The target is an archaeal cupin type-2 domain-containing protein, or possibly one domain of it. Its site combines largely hydrophobic strands with loops rich in charged and aromatic residues.

Target sequence: MFRPVLFMEPKSMLEIGEGLKEPFSPFEVCTLDDYHIIVVRFEGSYRRHRHNRDEFFYVLKGTLEIEMELEGGPEKRVLKEGQCAVVRKGVVHRTSSPDGAIIALAEHRAISYEFL

Starting nanobody (VHH): EVQLVESGGGLVQAGESLRLSCAASGSIADFALAGWYRQPPGKQREGVAAILIDGRTYYAESVKGRFAISKANAKNTVYLQMNSLRPEDTAVYYCKVVLAYRYYWGQGTQVTVSS

Predicted structure:
């Protein structure tokens, strides 16, 4: 029997992330229209890439470093717990967390990545 | 879309070695993670080993010192070297990769270790 889901039961994204045993494997928490919210455990460095849509990052635990190649030159941001940022479409960047982090991401479900 | 094909499984005696291979359709240099899971008879699938894009490796406690994961980017292949095999290592072994926050599974290869 089908029943429509009118709202998501509350979830702790931090508890979900703390239960993840494998780095970089995404857990889809929910969808929001054409976007999805995922929780990911970060460890070490990811490869340089860009994507065709904006991507939102929120640090649930630990720290996340984002290195960006901007028109005015390279820039680096360090996101601490509770901080968020958006990497705009087309921006070449690399994310890293040498000591590990739990991150929430929001991105369009049709997002595509180009690795460099 | 990433396609994965495992090979190298089979029947072996306790104490012997096997090397599993996972051939990928995409460039393995782009995978954030590549790894091996196994499903023993009547049990849930469990993690065995993983290698991250930056080269860090992880192993289940039950296989540490006996199994080694590696990758050969030029061959688009991830390997699992399994030494000193035991009957409890009997399982279907699955390759898993993560690309762009999506994960993909292979079809699995059977490993059977007799005493």
């Amino acid at each position: 029997m089908f029943r429509p889901v009118l709202f998501m039961e509350p979830k702790s994204m931090l508890e979900i992330g703390e239960g993840l045993k494998e780095p970089f494997s995404p857990f889809e928490v929910c969808t929001l229209d054409d976007y999805h919210i995922i929780v990911v455990r970060f460890e070490g460095s990811y490869r340089r890439h860009r994507h065709n849509r904006d991507e939102f990052f929120y640090v649930l635990k630990g720290t996340l470093e984002i290195e960006m190649e901007l028109e005015g030159g390279p820039e680096k941001r360090v996101l601490k717990e509770g901080q968020c940022a958006v990497v705009r479409k087309g921006v070449v960047h690399r994310t890293s967390s040498p000591d590990g982090a739990i991150i929430a991401l929001a991105e369009h479900r049709a997002i595509s990545y180009e690795f460099l | 879309e990433v396609q994965l094909v495992e090979s190298g499984g089979g029947l072996v005696q306790a104490g012997e070695s096997l090397r599993l291979s996972c051939a990928a359709s995409g460039s393995i240099a782009d995978f954030a993670l590549a790894g091996w899971y196994r499903q023993p008879p009547g049990k849930q699938r469990e993690g065995v080993a993983a290698i991250l894009i930056d080269g860090r490796t992880y192993y289940a406690e039950s296989v540490k010192g006996r199994f080694a994961i590696s990758k050969a980017n030029a061959k688009n292949t991830v390997y699992l070297q399994m030494n000193s095999l035991r009957p409890e290592d009997t399982a279907v072994y699955y390759c898993k990769v993560v690309l762009a926050y999506r994960y993909y599974w292979g079809q699995g290869t059977q490993v059977t270790v007799s005493s």

Structures and binding effects alike are computed, not measured, and may be mistaken. Numbering is sequential along each chain, not an antibody scheme. Replaced residues belong to the binder, and the partners they touch belong to the target. Each mutant is compared with the parent, the best design so far.

## Mutant 1

p.Leu52Glu changes a CDR2 residue resting on Pro23 and Phe24, while p.Ala100Arg changes a CDR3 residue that touches Tyr113 and hydrogen-bonds to Tyr46 through its backbone. Predicted binding is reduced, and the pose is uncertain. Either new charge may suit these ring-lined surfaces poorly.

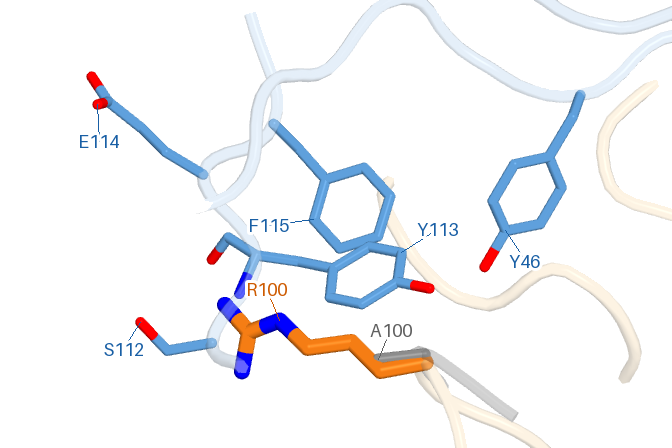
p.Ala100Arg is overlaid on the parent's pose near Tyr46 and Tyr113, with the old side chain gray, the new one orange and target residues blue. The close-ups each come from a single predicted structure, whose polar contacts are dashed; a bond that most other predictions lack is treated as absent in the text.

## Mutant 2

Asp30 in CDR1 forms a salt bridge with Arg47 and touches Phe115; Val98 in CDR3 lies against Ser25. With p.Asp30Glu and p.Val98Leu, computed binding goes down. Both keep their chemical class, but no reliable pose shows whether the added length is responsible.

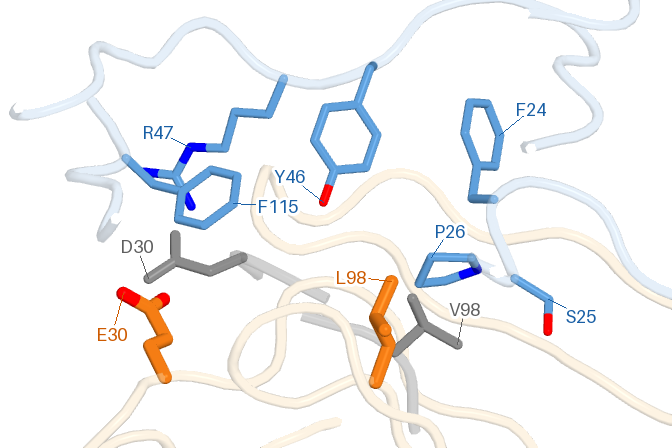
p.Val98Leu and p.Asp30Glu are shown with Ser25, Arg47 and Phe115.

## Mutant 3

p.Tyr103Phe removes the hydroxyl from a CDR3 ring lying on Pro26. Predicted binding is essentially unchanged. Phenylalanine keeps the contact, so the hydroxyl appears dispensable. The parent stays.

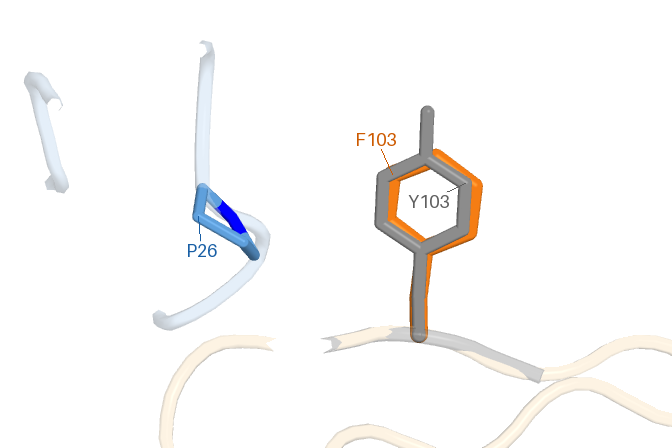
p.Tyr103Phe is shown beside Pro26.

## Mutant 4

p.Leu33Ile and p.Val98Ile alter the residues touching Glu22 and Ser25, respectively. The mutant scores below the parent in the prediction. Its placement is too doubtful to explain why, though neither replacement offers these polar partners a side-chain hydrogen bond.

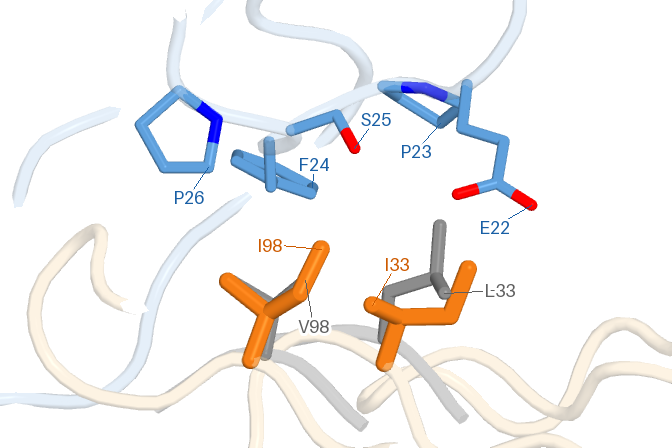
p.Val98Ile and p.Leu33Ile are shown along the target loop from Glu22 to Pro26.

## Mutant 5

p.Leu33Tyr and p.Leu52Asp replace the leucines against Glu22 and against Pro23 and Phe24. The pair is expected to reduce affinity. The pose is unresolved, but as in mutant 1, an acid at 52 may be a poor match for nonpolar rings.

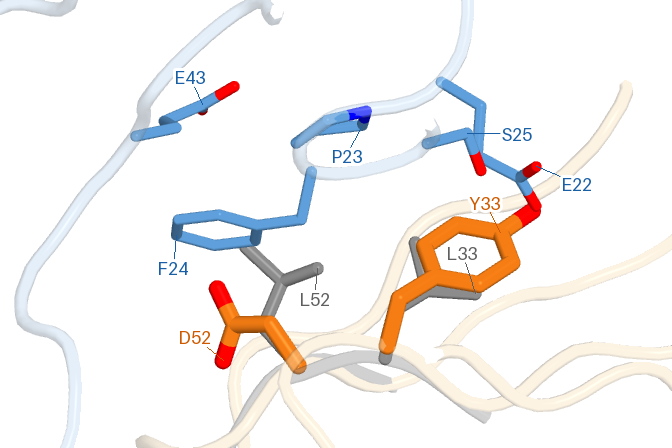
p.Leu33Tyr and p.Leu52Asp are overlaid on the parent's pose near Glu22, Pro23 and Phe24.

## Mutant 6

p.Asp30Leu, p.Leu33Ile, p.Arg56Val and p.Tyr58Phe come together. Asp30 pairs with Arg47 and Leu33 touches Glu22; in CDR2, Arg56 and Tyr58 both bond to Glu43, and Tyr58 also meets Pro23. The mutant comes out behind in the prediction, without a dependable pose. Stripping away the polar partners of Arg47 and Glu43 is a plausible cause.

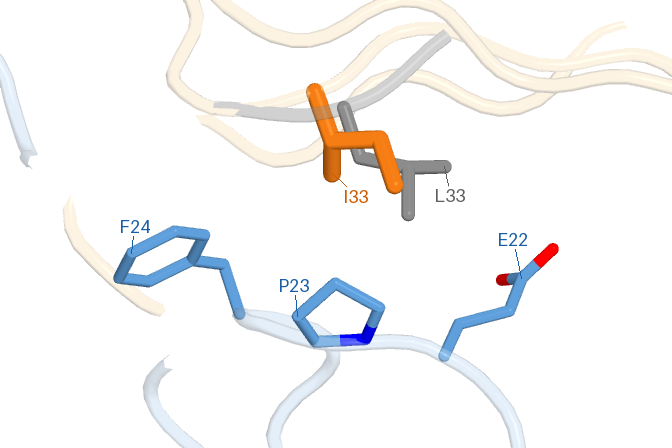
p.Leu33Ile is shown with Glu22, Pro23 and Phe24.

## Mutant 7

p.Ile53Leu, p.Arg56Thr, p.Tyr58Lys and p.Ala100Pro alter the contact with Arg47, the bonds to Glu43 and the backbone link to Tyr46. Computed binding falls, and the binder cannot be placed with confidence. Proline lacks a backbone NH and restricts the loop, but any of the replacements could contribute.

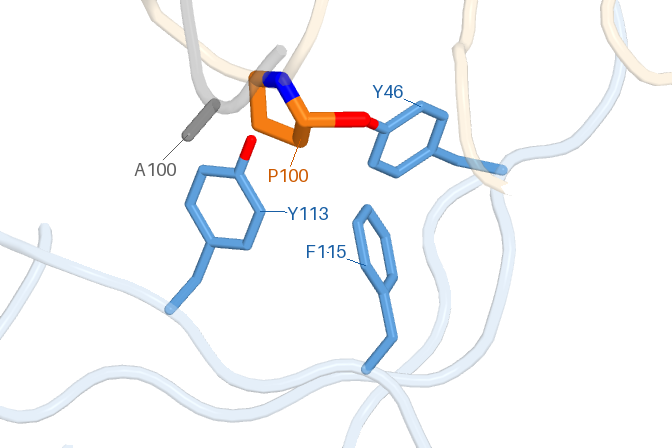
p.Ala100Pro is shown with Tyr46, Tyr113 and Phe115.

## Mutant 8

p.Ala29Ser and p.Ala100Leu enlarge alanines whose backbones bond to Arg47 and Tyr46, respectively. Predicted binding stays about level, and the parent is retained. Backbone bonds can survive a side-chain change, although the pose is too uncertain to confirm that here.

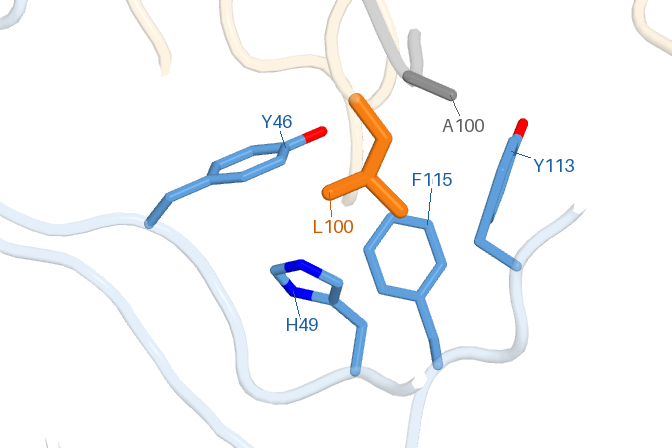
p.Ala100Leu is shown among Tyr46, His49, Tyr113 and Phe115.

## Mutant 9

p.Ala29Ser, p.Ala32Pro and p.Leu33Ile change CDR1 where it meets Arg47, Phe24, Tyr46 and Glu22, while p.Tyr58Lys changes a partner of Pro23 and Glu43. Together they are expected to reduce affinity. No trustworthy contacts emerge to explain the loss.

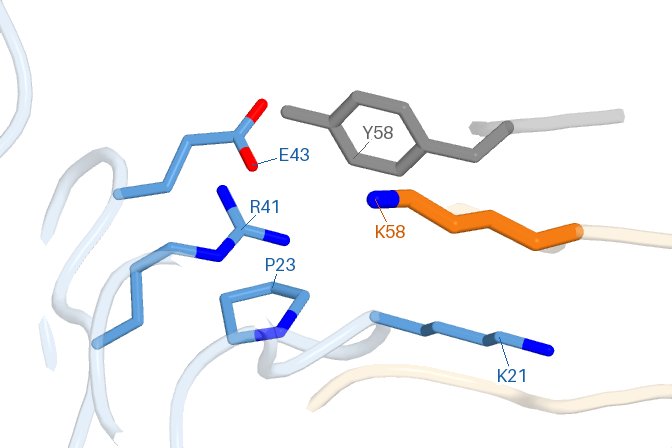
p.Tyr58Lys is shown near Pro23 and Glu43.

## Mutant 10

p.Tyr101Asn shrinks a CDR3 residue that reaches into a pocket formed by Pro26, Ile38, Val40, Phe42, Leu105 and Tyr113. Predicted binding is improved, and this becomes the parent. Asn101 keeps Pro26 and Ile38 and hydrogen-bonds to Glu107 and Tyr113, while the binder's Val98 slips off Ser25. The new bonds may outweigh the lost packing, or tyrosine's hydroxyl may have fitted the pocket poorly.

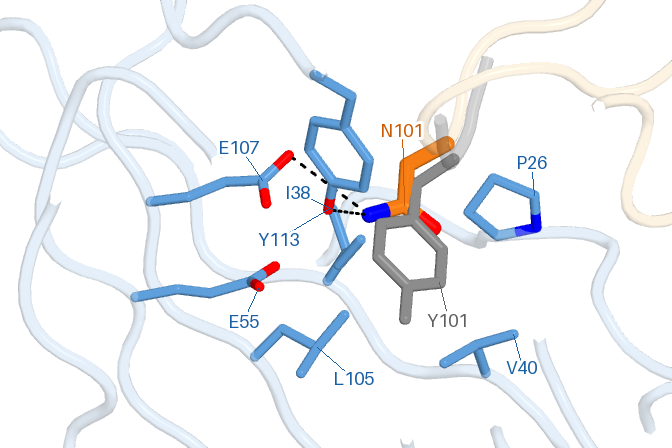
p.Tyr101Asn is shown with Pro26, Ile38, Glu107 and Tyr113.

## Mutant 11

In this parent, Asp30 pairs with Arg47, Ile53 touches Tyr46, Arg56 bonds to the backbone of the target's Pro98, and Leu99 rests on Phe115. With p.Asp30Val, p.Ile53Tyr, p.Arg56Leu and p.Leu99Met, computed binding goes down. The pose is doubtful, but as in mutant 6, losing the charges at 30 and 56 may matter.

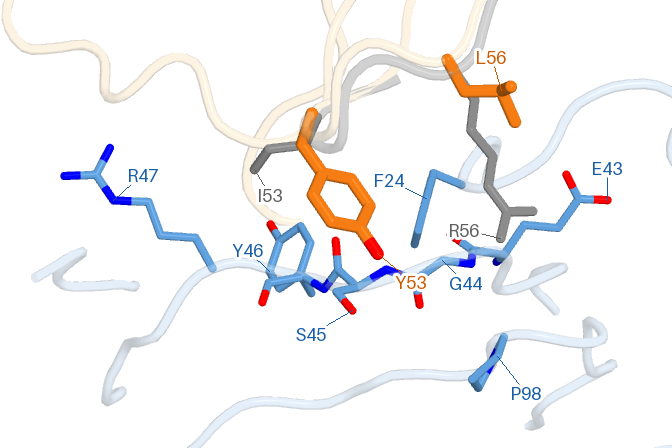
p.Ile53Tyr and p.Arg56Leu are overlaid on the parent's pose near Tyr46, Arg47 and Pro98.

## Mutant 12

p.Arg102Ile replaces a CDR3 residue that hydrogen-bonds to the backbone of Arg109. The prediction puts it behind the parent, with no settled pose. A short, branched hydrocarbon may be ill-suited to this loop's backbone groups.

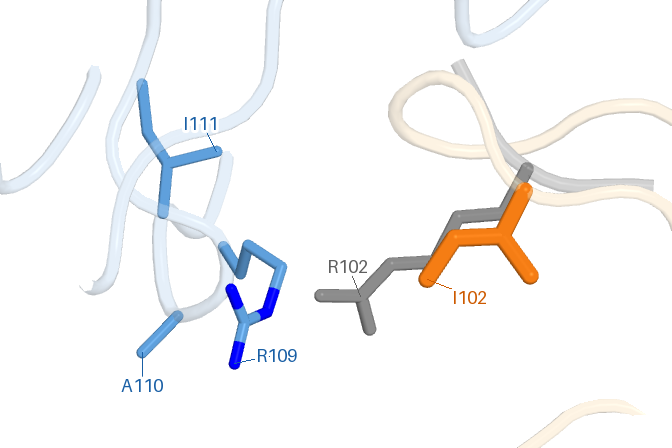
p.Arg102Ile is shown beside Arg109, Ala110 and Ile111.

## Mutant 13

p.Ile53Phe, p.Tyr58Lys, p.Val98Asn and p.Asn101Phe are combined. Beforehand, Ile53 touches Tyr46, Tyr58 meets Pro23 and Glu43, Val98 only grazes Phe24 and Pro26, and Asn101 bonds to Glu107 and Tyr113. The set is expected to enhance affinity and is carried forward.

Phe53 spans Tyr46 and Arg47, Lys58 forms a salt bridge with Glu43, and Asn98 bonds to the Phe24 backbone. Phe101 trades asparagine's bonds for packing against Val40, Phe42 and Leu105, filling the pocket without a hydroxyl. Each seems well matched, but none can be credited alone; Lys58 also appears in mutants 7 and 9, which fell behind.

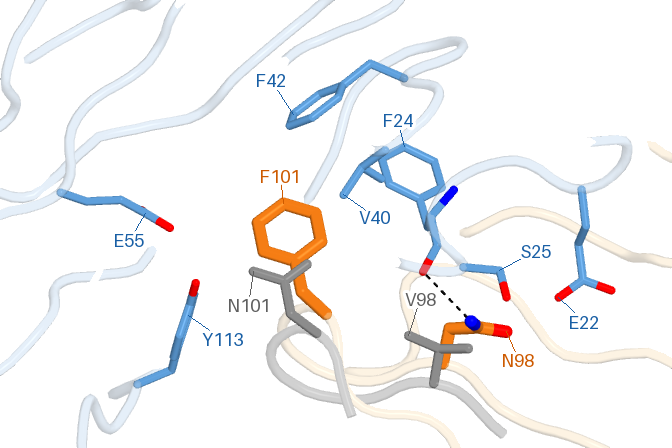
p.Asn101Phe and p.Val98Asn are shown with Phe24, Ser25, Val40 and Phe42.

## Mutant 14

p.Ala100Gly and p.Tyr103Leu trim the residues lying on Tyr113 and Pro26. Computed binding goes up sharply, giving a new parent. Gly100 makes a backbone bond to Tyr46, and Leu103 keeps Pro26. Nearby, Asn98 now bonds to Ser25 while easing off the Phe24 side chain, and Phe101 gains Phe24 and a backbone bond to Tyr113. The trimming may let CDR3 seat better, though the two effects cannot be separated.

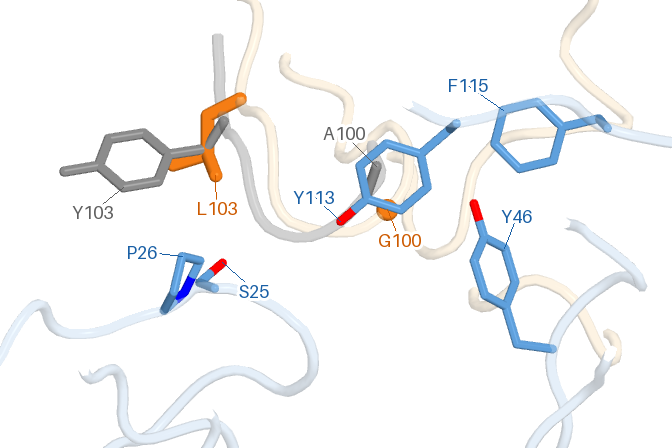
p.Ala100Gly and p.Tyr103Leu are shown with Pro26, Tyr46 and Tyr113.

## Mutant 15

p.Arg102His replaces an arginine now bonded to the backbone of Ile111. Predicted binding barely moves, so arginine stays. Histidine lies against Tyr113 instead, and the binder's Arg56 picks up the target's Pro98, perhaps offsetting the lost bond.

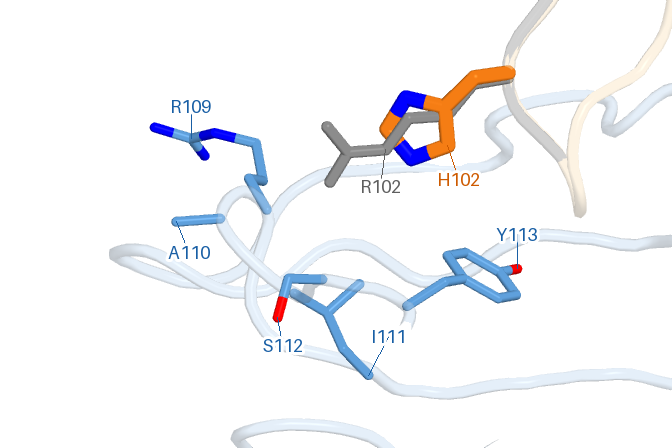
p.Arg102His is shown near Ile111 and Tyr113.

## Mutant 16

p.Phe31Gln, p.Leu33Asn and p.Ala34Val rework CDR1, alongside p.Leu99Ile. Phe31 only brushes Tyr46, Leu33 touches Glu22 and Pro23, Ala34 has no lasting contact, and Leu99 rests on Phe115. The mutant comes out ahead in the prediction and becomes the parent.

Asn33 hydrogen-bonds to Glu22 and the Pro23 backbone, Gln31 joins Ile99 on Phe115, and Val34 stays clear of the target. The binder's Asp30 leaves Phe115, and Phe53 meets Phe24 as Ala32 loses it. An amide plausibly suits Glu22 better than leucine does, but that replacement is never tested alone.

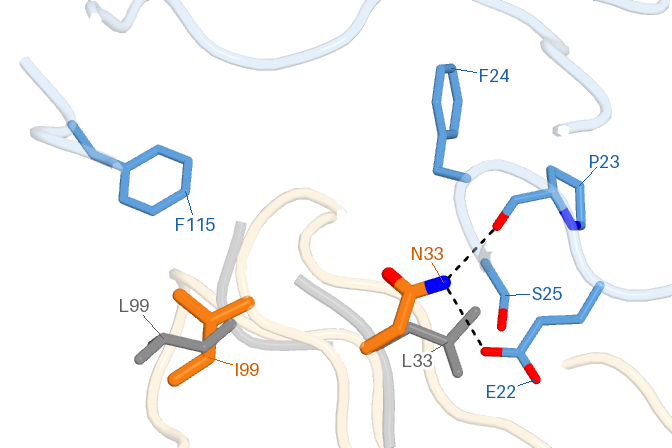
p.Leu33Asn and p.Leu99Ile are shown with Glu22, Pro23 and Phe115, with the old binder overlaid on the new pose.

## Mutant 17

p.Leu52Val and p.Ile99Asp change the hydrophobic residues on Pro23 and Phe115. Predicted binding is greatly reduced, and the pose becomes unreliable. A carboxylate against Phe115 is likely costly, and valine may fall short of Pro23.

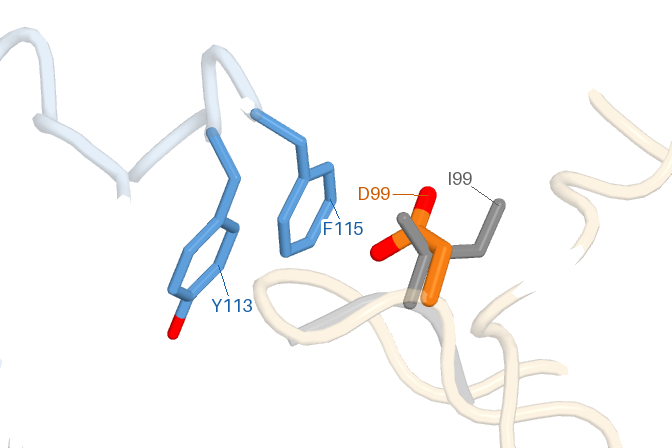
p.Ile99Asp is overlaid on the parent's pose beside Tyr113 and Phe115.

## Mutant 18

p.Phe53Leu, p.Gly100Leu, p.Phe101Tyr and p.Leu103Ser alter, in order, the ring on Phe24, Tyr46 and Arg47, the backbone link to Tyr46, the pocket residue and the cover on Pro26. The mutant scores far below the parent in the prediction.

Leu53 loses Arg47, and Ser103 scarcely reaches Pro26. Leu100 keeps the backbone bond and adds packing, while Tyr101 shifts toward Glu55 and Glu107, leaving Phe24, Pro26 and Ile38. The binder's Asn33 also loses its bond to Glu22. A displaced CDR3 may be the cause, though leucine at 100 was tolerated in mutant 8.

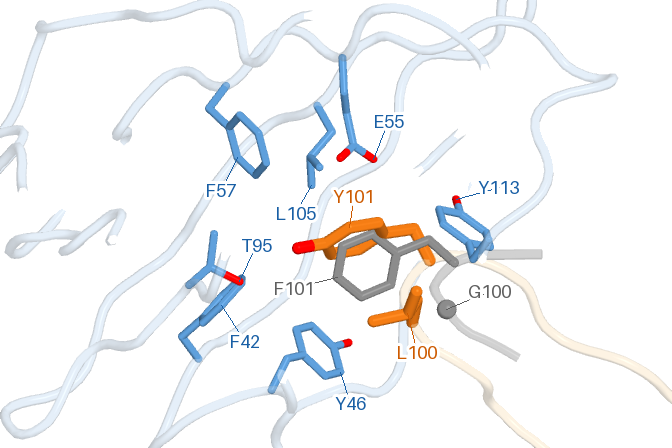
p.Phe101Tyr and p.Gly100Leu are shown with Phe42, Tyr46, Glu55 and Tyr113.

## Mutant 19

p.Asn33His, p.Gly100Asn, p.Phe101Leu and p.Leu103Phe change the residues engaging Glu22, Tyr46, the pocket and Pro26, respectively. Computed binding drops steeply, leaving no credible pose. Leucine may underfill the pocket, or the larger neighbours may unsettle the loops; the cause remains open.

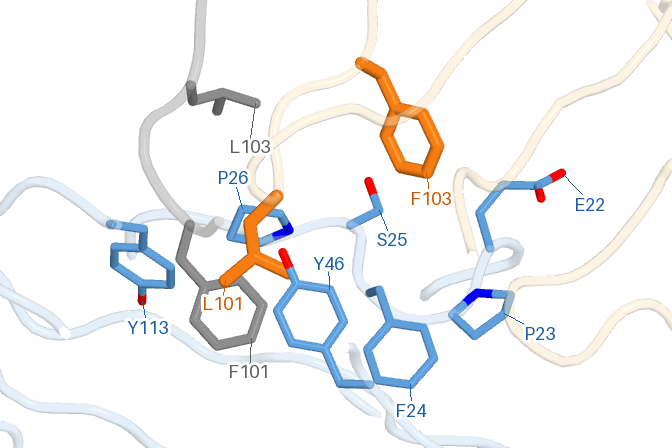
p.Phe101Leu and p.Leu103Phe are shown near Phe24, Pro26 and Tyr113.

## The final design and its site

The best design is mutant 16, which also carries the replacements from mutants 13 and 14. Its predicted binding is far better than the starting nanobody's, and its modelled interface is confident.

Final sequence: EVQLVESGGGLVQAGESLRLSCAASGSIADQANVGWYRQPPGKQREGVAAILFDGRTKYAESVKGRFAISKANAKNTVYLQMNSLRPEDTAVYYCKVNIGFRLYWGQGTQVTVSS

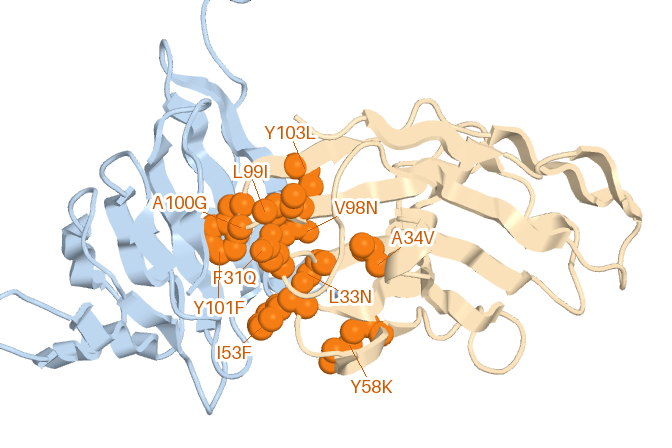
The final complex is shown with the target pale blue, the binder pale orange and side chains that differ from the start as orange spheres.

The predictions favor a hydroxyl-free aromatic ring at binder position 101, in the pocket of Phe24, Pro26, Ile38, Val40, Phe42 and Leu105. Around it they favor glycine at 100, bonded to Tyr46, and leucine at 103, on Pro26. Hydrophobic side chains suit 52 against Pro23, 53 against Phe24, Tyr46 and Arg47, and 99 against Phe115.

Polar partners complete the modelled interface. The binder's Asn33, Tyr37 and Lys96 meet Glu22, and its Asn98 bonds to Phe24 and Ser25. Its Arg56 and Lys58 pair with Glu43, and its Asp30 with Arg47. Position 102 accepts arginine or histidine.

The predictions disfavor acids at 52 or 99, hydrophobic replacements at 30 or 56, isoleucine at 102 and tyrosine at 101. Only the last two rest on single replacements; the rest are inferred from combinations.